# Minibinder design against a Methanobacterium ATP-binding protein

The target is an ATP-binding protein from Methanobacterium, or possibly one domain of it.

Target sequence: MVQCTALNISTKLEKIPILSKFIGNSMLKFGLGDYGQFQVQLAVEEAVTNIIKHGSLEVNDKISIKCQKRDNEIHIIIEDPGKPFNQKDVCEPDLKISPLKRDPGGLGIYFIKKYMDKINYTYKDGKNILTLIKYIK

Starting binder sequence: SEAKIIFEAIGQRLAYDLKEYGKNNPELRAYYLDKIFKSLYLFYKNGEIKSPEELAEAIDFVIKQLQ

Predicted structure:
Amino acid sequence: MVQCTALNISTKLEKIPILSKFIGNSMLKFGLGDYGQFQVQLAVEEAVTNIIKHGSLEVNDKISIKCQKRDNEIHIIIEDPGKPFNQKDVCEPDLKISPLKRDPGGLGIYFIKKYMDKINYTYKDGKNILTLIKYIK
Amino acid sequence: SEAKIIFEAIGQRLAYDLKEYGKNNPELRAYYLDKIFKSLYLFYKNGEIKSPEELAEAIDFVIKQLQ
Repeated sequence: MVQCTALNISTKLEKIPILSKFIGNSMLKFGLGDYGQFQVQLAVEEAVTNIIKHGSLEVNDKISIKCQKRDNEIHIIIEDPGKPFNQKDVCEPDLKISPLKRDPGGLGIYFIKKYMDKINYTYKDGKNILTLIKYIK
Repeated sequence: SEAKIIFEAIGQRLAYDLKEYGKNNPELRAYYLDKIFKSLYLFYKNGEIKSPEELAEAIDFVIKQLQ
């Protein structure tokens, strides 16, 4: 049985609490404990905050978040119609460098890499498609 | 400890979010503040920070970020 959840949100930061609740409920449904839920919430919220702040989105654009449980993996697929995002410029942090030495505005990519097991990005058909993968143990 | 450093970084980021994104939005300010306290609870509950001294230092660091 494939378990799936989906949310579309507007490009407003005021929607972050709604996103957080959706992610928490989805991760609970997929079998993550509260610490795992928090880790995924932090990573996804940072990704979506980056999209809202830097994606050059229009007021009527939507951000699509889909969560899928595939065997022992959770796939979180985030799509937005914004400008292409070069994940290599910001998603290749050296995790060996203390996060406290980073500017707070740049810490989000650190947390995405810290808490997600895999990160895939592509730009196709006018959409950014970011896939965050968390392993279930 | 690495856990203390990570908790402090989370607190630093969330305090930044609170001040930057919650400036004119009391609901967002409350959301980020609540998330800071939830982070503390989860790190304590999960035994990530076991030393009372490290816990006190981590809390003090995050409080200073809120000032």

All structures and effects on binding here are computed predictions, not measurements.

## Alanine 30 to lysine

Binder Ala30, in helix 2, has no lasting contact with the target. If it is replaced with lysine, predicted binding stays about flat. Lys30 finds no partner either, which probably explains the indifference. The starting binder remains the working design.

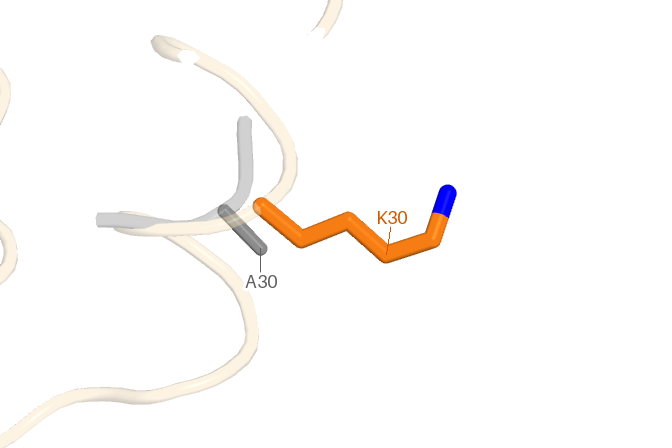
Alanine 30 to lysine, with the old side chain in gray and the new in orange; target residues, blue in the close-ups, are too distant to be drawn here. In every panel, a dashed line is a polar contact in that particular model; the text goes by what most predictions agree on, which may be fewer bonds.

## Glutamate 48 to leucine

Binder Glu48, in a loop, rests against target Tyr35. Carrying leucine here, the binder is expected to attach about as firmly as the working design. Leu48 leans on the same ring, so the contact seems not to need a charge. Glu48 stays.

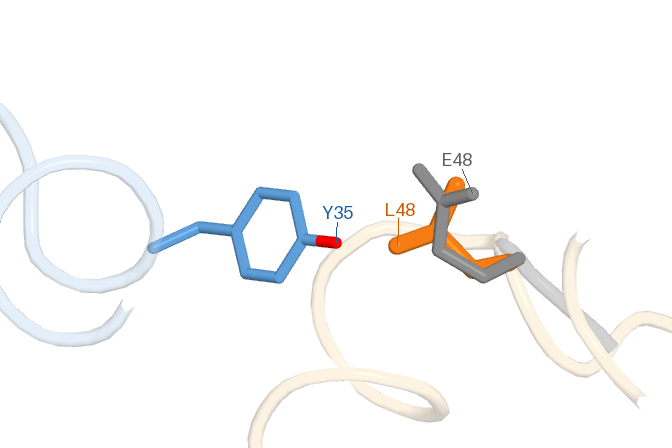
Glutamate 48 to leucine, beside target Tyr35.

## Tyrosine 16 to methionine

Binder Tyr16, in helix 1, lies against the target loop at Pro104 and Gly105. The methionine variant shows essentially no change in predicted affinity. Met16 keeps only Pro104, while binder Glu20 gains a salt bridge to target Lys53. The ring appears dispensable, but the replacement is not adopted.

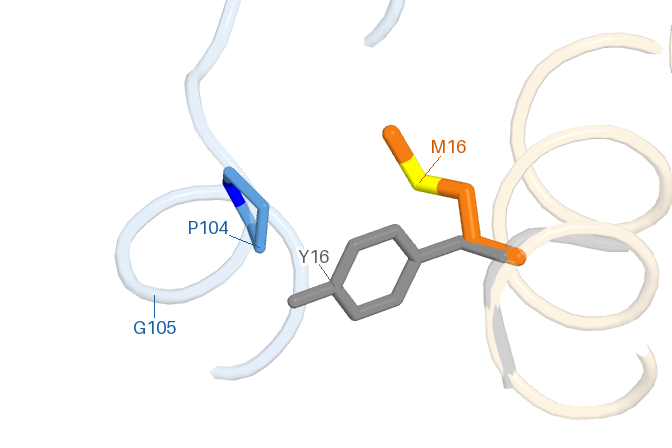
Tyrosine 16 to methionine, with target Pro104 and Gly105.

## Phenylalanine 43 to tryptophan

Binder Phe43, in helix 2, sits against target Tyr35. If this step enlarges it to tryptophan, predicted binding drops sharply. Trp43 adds contact with target Phe38 and a hydrogen bond to Tyr115, but binder Ile5 leaves target Pro99 and Leu100, and binder Ile10 leaves Phe38. The larger ring may push helix 1 out of position, despite new contacts there with target Tyr110 and Phe111. Phe43 is kept.

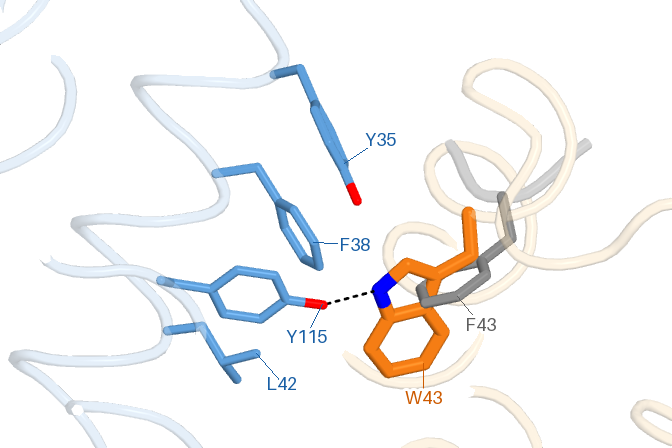
Phenylalanine 43 to tryptophan, among target Tyr35, Phe38, Leu42 and Tyr115.

## Arginine 13 to phenylalanine

Binder Arg13, in helix 1, forms a salt bridge with target Glu46, hydrogen-bonds to the backbone of Pro104, and touches Gly105, Leu107 and Phe111. With phenylalanine in its place, the binder is predicted to attach less firmly. Phe13 meets target Leu42, Glu45, Glu46, Thr49 and Phe111. A nonpolar ring beside acidic groups is probably a poor trade for a side chain that links Glu46 to the loop. Arg13 stays.

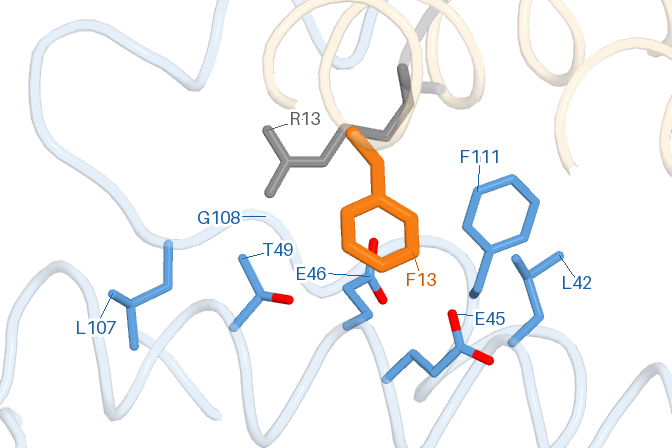
Arginine 13 to phenylalanine, with target Leu42, Glu45, Glu46, Thr49, Leu107, Gly108 and Phe111.

## Asparagine 46 to leucine

Binder Asn46, in helix 2, contacts target Tyr35. The leucine variant shows a large loss in computed affinity. Leu46 only grazes target Gln39 and Tyr115. Binder Glu48 also leaves Tyr35, and binder Lys45 loses its salt bridge to target Asp34. Asparagine may help seat this end of the helix, and the working design retains it.

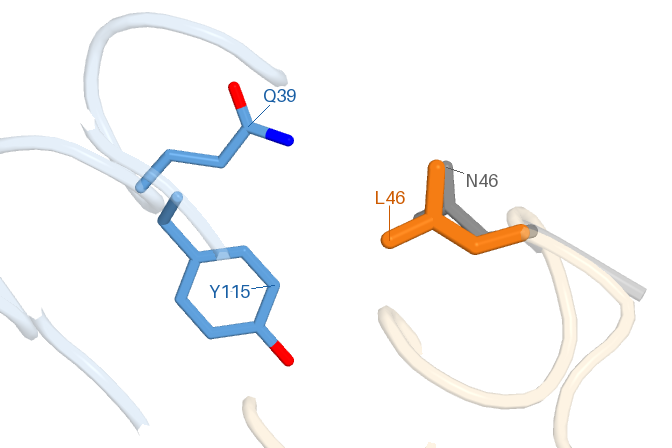
Asparagine 46 to leucine near target Gln39 and Tyr115, with the old binder superimposed on the new pose.

## Aspartate 17 to lysine

Binder Asp17, in helix 1, lies near target Glu46, which is also negative. If it becomes lysine, predicted binding goes up. Lys17 forms a salt bridge with Glu46, and binder Ile6 gains contact with target Tyr110. Reversing the charge likely relieves repulsion at this acidic patch. The Lys17 variant becomes the working design.

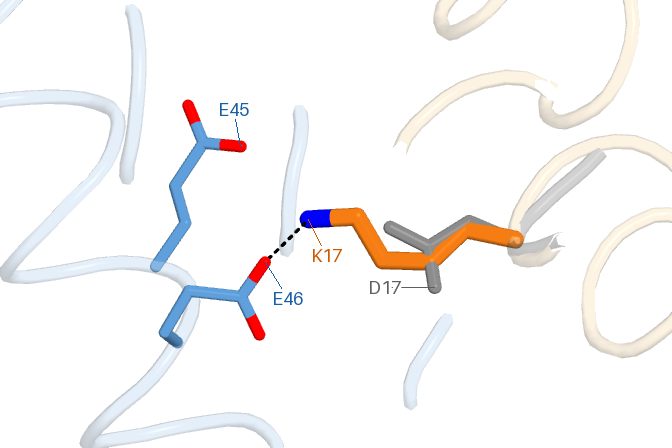
Aspartate 17 to lysine, facing target Glu45 and Glu46.

## Lysine 17 to asparagine

This step replaces binder Lys17, now paired with target Glu46, with neutral asparagine. Carrying Asn17, the binder is expected to hold about as firmly as the working design. Asparagine hydrogen-bonds to Glu46, which suggests that the earlier gain owes more to removing the acid than to adding a positive charge. Lys17 is carried forward.

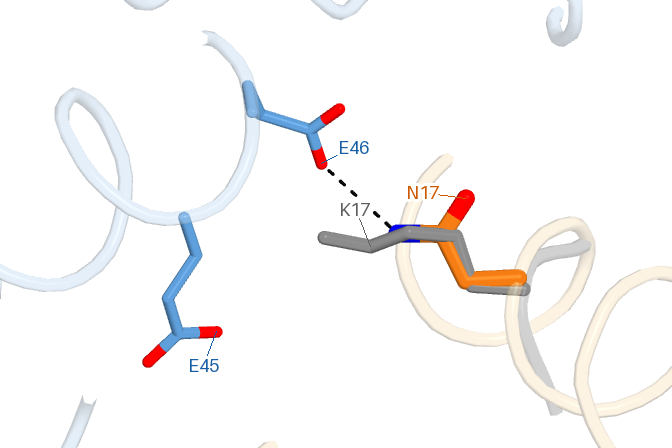
Lysine 17 to asparagine, facing target Glu45 and Glu46.

## Alanine 9 to phenylalanine

Binder Ala9, in helix 1, nestles against target Pro99 and Phe111. The phenylalanine variant shows a loss in predicted affinity. Phe9 keeps both partners and reaches target Tyr110, but its neighbors give way: binder Ile6 loses Tyr110, Glu8 loses target Leu100, and Ile10 loses target Phe38. A small residue probably lets the helix sit closer. Ala9 stays.

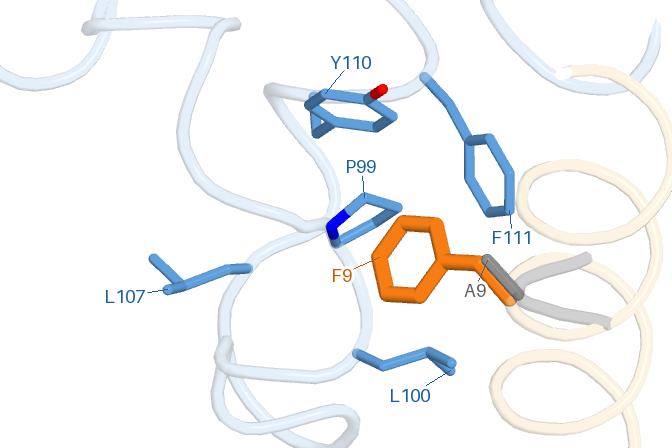
Alanine 9 to phenylalanine, among target Pro99, Leu100, Leu107, Tyr110 and Phe111.

## Leucine 14 to methionine

Binder Leu14, in helix 1, just brushes target Leu42. If methionine is substituted, modelled binding stays roughly level. Met14 makes only glancing contact with target Leu42 and Glu46, so neither side chain seems to contribute much directly. The working design is unchanged.

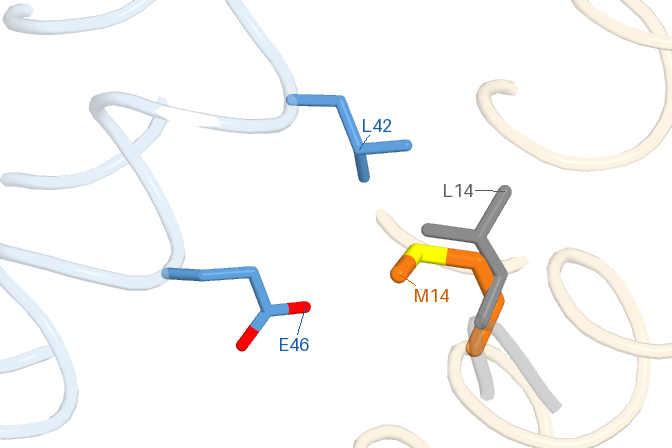
Leucine 14 to methionine, near target Leu42 and Glu46.

## Lysine 35 to leucine

Binder Lys35, in helix 2, lies along target Phe38, hydrogen-bonds to Gln41 and forms a salt bridge with Glu45. Carrying leucine here, the binder is predicted to attach with about equal firmness. Leu35 retains only Phe38, but target Glu45 picks up a salt bridge from binder Lys17 and a hydrogen bond from binder Tyr32. These new partners may offset the loss. Lys35 is kept.

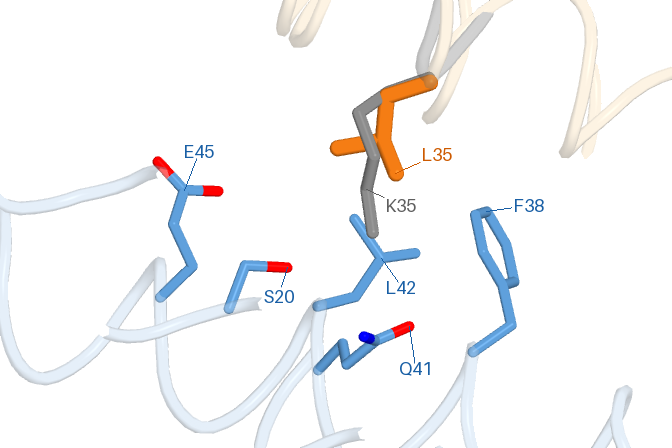
Lysine 35 to leucine, with target Ser20, Phe38, Gln41, Leu42 and Glu45.

## Leucine 42 to aspartate

Binder Leu42, in helix 2, touches target Asp34, Tyr35 and Phe38. The aspartate variant comes out with lower predicted affinity. Asp42 holds only Phe38, and binder Lys38 loses its contact with that ring. An acid likely suits neither the aromatic surface nor the nearby charge of target Asp34. The binder keeps Leu42.

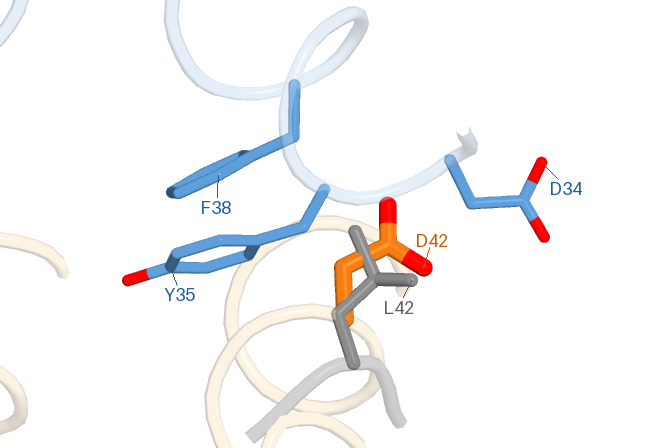
Leucine 42 to aspartate, against target Asp34, Tyr35 and Phe38.

## Asparagine 25 to arginine

Binder Asn25, in the loop between helices 1 and 2, hydrogen-bonds to target Glu14. If it changes to arginine, predicted binding stays about flat. Arg25 lies against Glu14 and forms a salt bridge with it. Such a pair at the rim may add little because water competes for both charges. The replacement is not adopted.

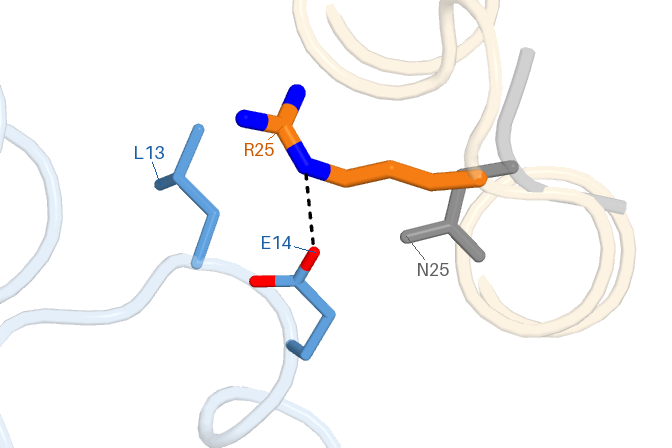
Asparagine 25 to arginine, near target Leu13 and Glu14.

## Tyrosine 31 to leucine

Binder Tyr31, in helix 2, contacts target Ile16, Pro17, Ser20 and Glu45, with hydrogen bonds to Ser20 and Glu45. Carrying leucine instead, the binder is predicted to attach more firmly. Leu31 still covers Ile16, Pro17 and Ser20, though without hydrogen bonds. Binder Leu28 now reaches target Ile16, and binder Lys35 hydrogen-bonds to Ser20. The smaller side chain may let helix 2 settle better on this largely nonpolar patch. Leu31 joins Lys17 in the working design.

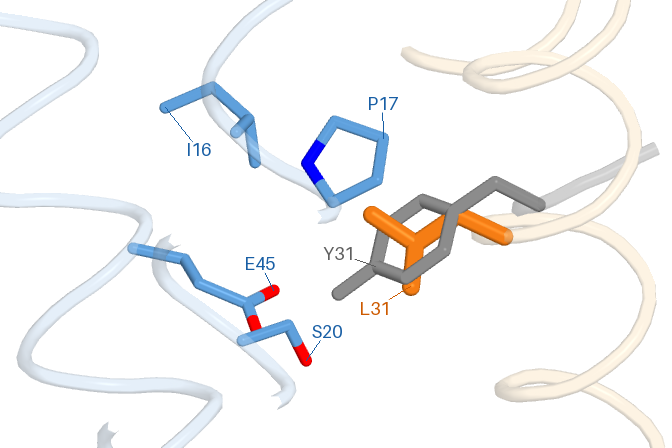
Tyrosine 31 to leucine, with target Ile16, Pro17, Ser20 and Glu45.

## Tyrosine 16 to tryptophan

Binder Tyr16 still rests on target Pro104 and Gly105. The tryptophan variant shows no real change in computed affinity. Trp16 covers the same residues. Taken with the methionine step, this suggests that the loop accepts various large side chains with little preference. Tyr16 stays.

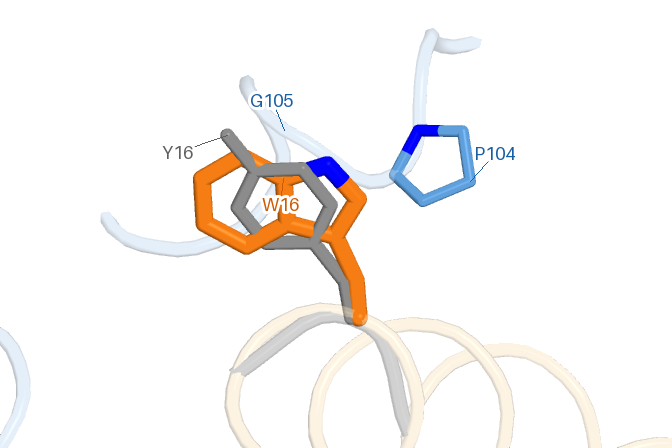
Tyrosine 16 to tryptophan, over target Pro104 and Gly105.

## Lysine 35 to methionine

Binder Lys35 now hydrogen-bonds to target Ser20 and Gln41, lies against Phe38, and forms a salt bridge with Glu45. If methionine replaces it, predicted binding falls steeply. No reliable bound arrangement emerges, so there are no new contacts to interpret.

Leucine is tolerated here in the earlier step, when binder Tyr31 still bonds to target Ser20 and Glu45. Without that tyrosine, the lysine may matter more, although the two steps differ in both replacement and background. Lys35 is retained.

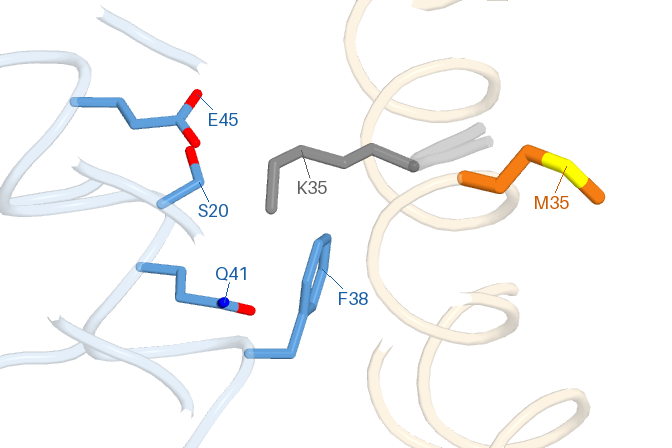
Lysine 35 to methionine, with target Ser20, Phe38, Gln41 and Glu45.

## Lysine 38 to leucine

Binder Lys38, in helix 2, leans on target Phe38. With leucine here, the binder is expected to attach far less firmly. Leu38 scarcely reaches the ring. Binder Ile6, Ile10 and Lys35 also lose contacts with target Tyr110, Leu42 and Ser20, respectively. Lysine's longer chain may span the gap better, though the contacts do not fully explain so large a drop. Lys38 stays.

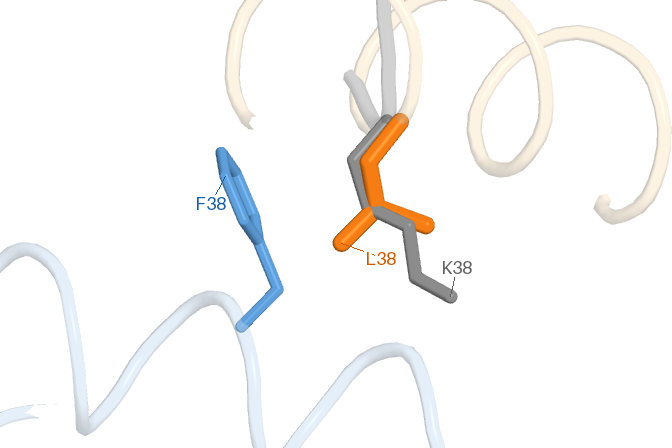
Lysine 38 to leucine, beside target Phe38.

## Isoleucine 5 to valine

Binder Ile5, in helix 1, touches target Pro99 and Leu100. The valine variant shows about the same predicted affinity. The shorter Val5 makes no persistent target contact, so this peripheral packing probably contributes little. The working design keeps Ile5.

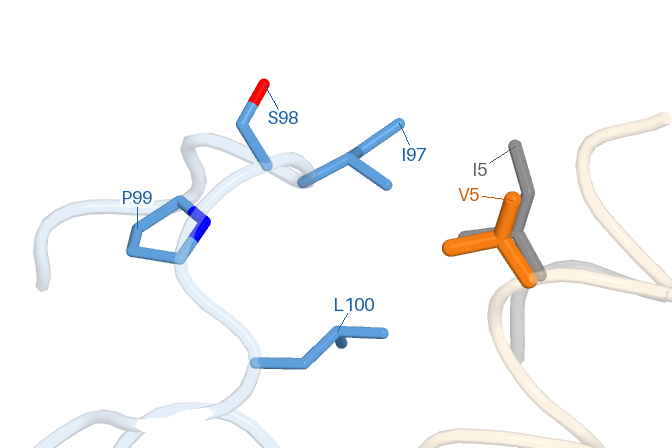
Isoleucine 5 to valine, near target Ile97, Ser98, Pro99 and Leu100.

## The resulting design

The best design carries two replacements, aspartate 17 to lysine and tyrosine 31 to leucine. It is predicted to bind far better than the starting binder, and its interface is modelled with confidence.

Final binder sequence: SEAKIIFEAIGQRLAYKLKEYGKNNPELRALYLDKIFKSLYLFYKNGEIKSPEELAEAIDFVIKQLQ

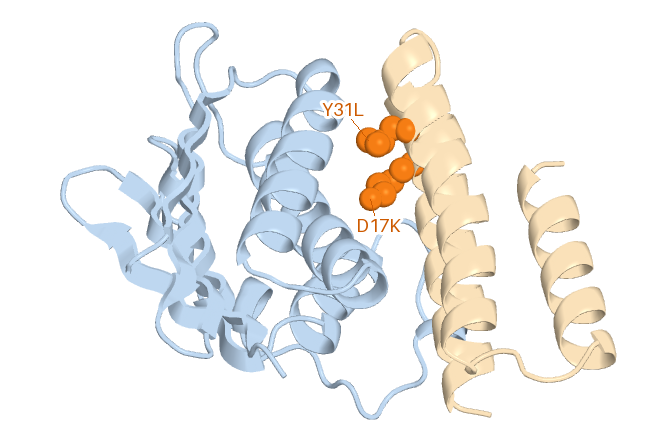
The whole final complex, with the target pale blue, the binder pale orange and the side chains that differ from the start as orange spheres.

## What this target wants from a binder

On binder helix 1, the predictions favor arginine at 13, linking target Glu46 to the backbone of Pro104 and Gly105. At 17 they favor lysine or asparagine over an acid. Position 9 fares better small, against target Pro99 and Phe111. Binder Ile6 and Ile10, both untested, supply the neighboring nonpolar contacts with target Tyr110, Phe111 and Tyr115.

On helix 2, they favor leucine over tyrosine at 31, facing target Ile16 and Pro17. Alongside it they favor lysine at 35, serving target Ser20, Gln41 and Glu45. The target's Tyr35 and Phe38 patch is best met, among the residues tried, by binder Lys38, Leu42, Phe43 and Asn46.

The predictions argue against acids at binder positions 17 and 42, larger side chains like Phe9 and Trp43, and the nonpolar replacements tried at 13, 38 and 46, or at 35 once Leu31 is present. Positions 5, 14, 16, 25, 30 and 48 tolerate the replacements tried, with no clear predicted gain.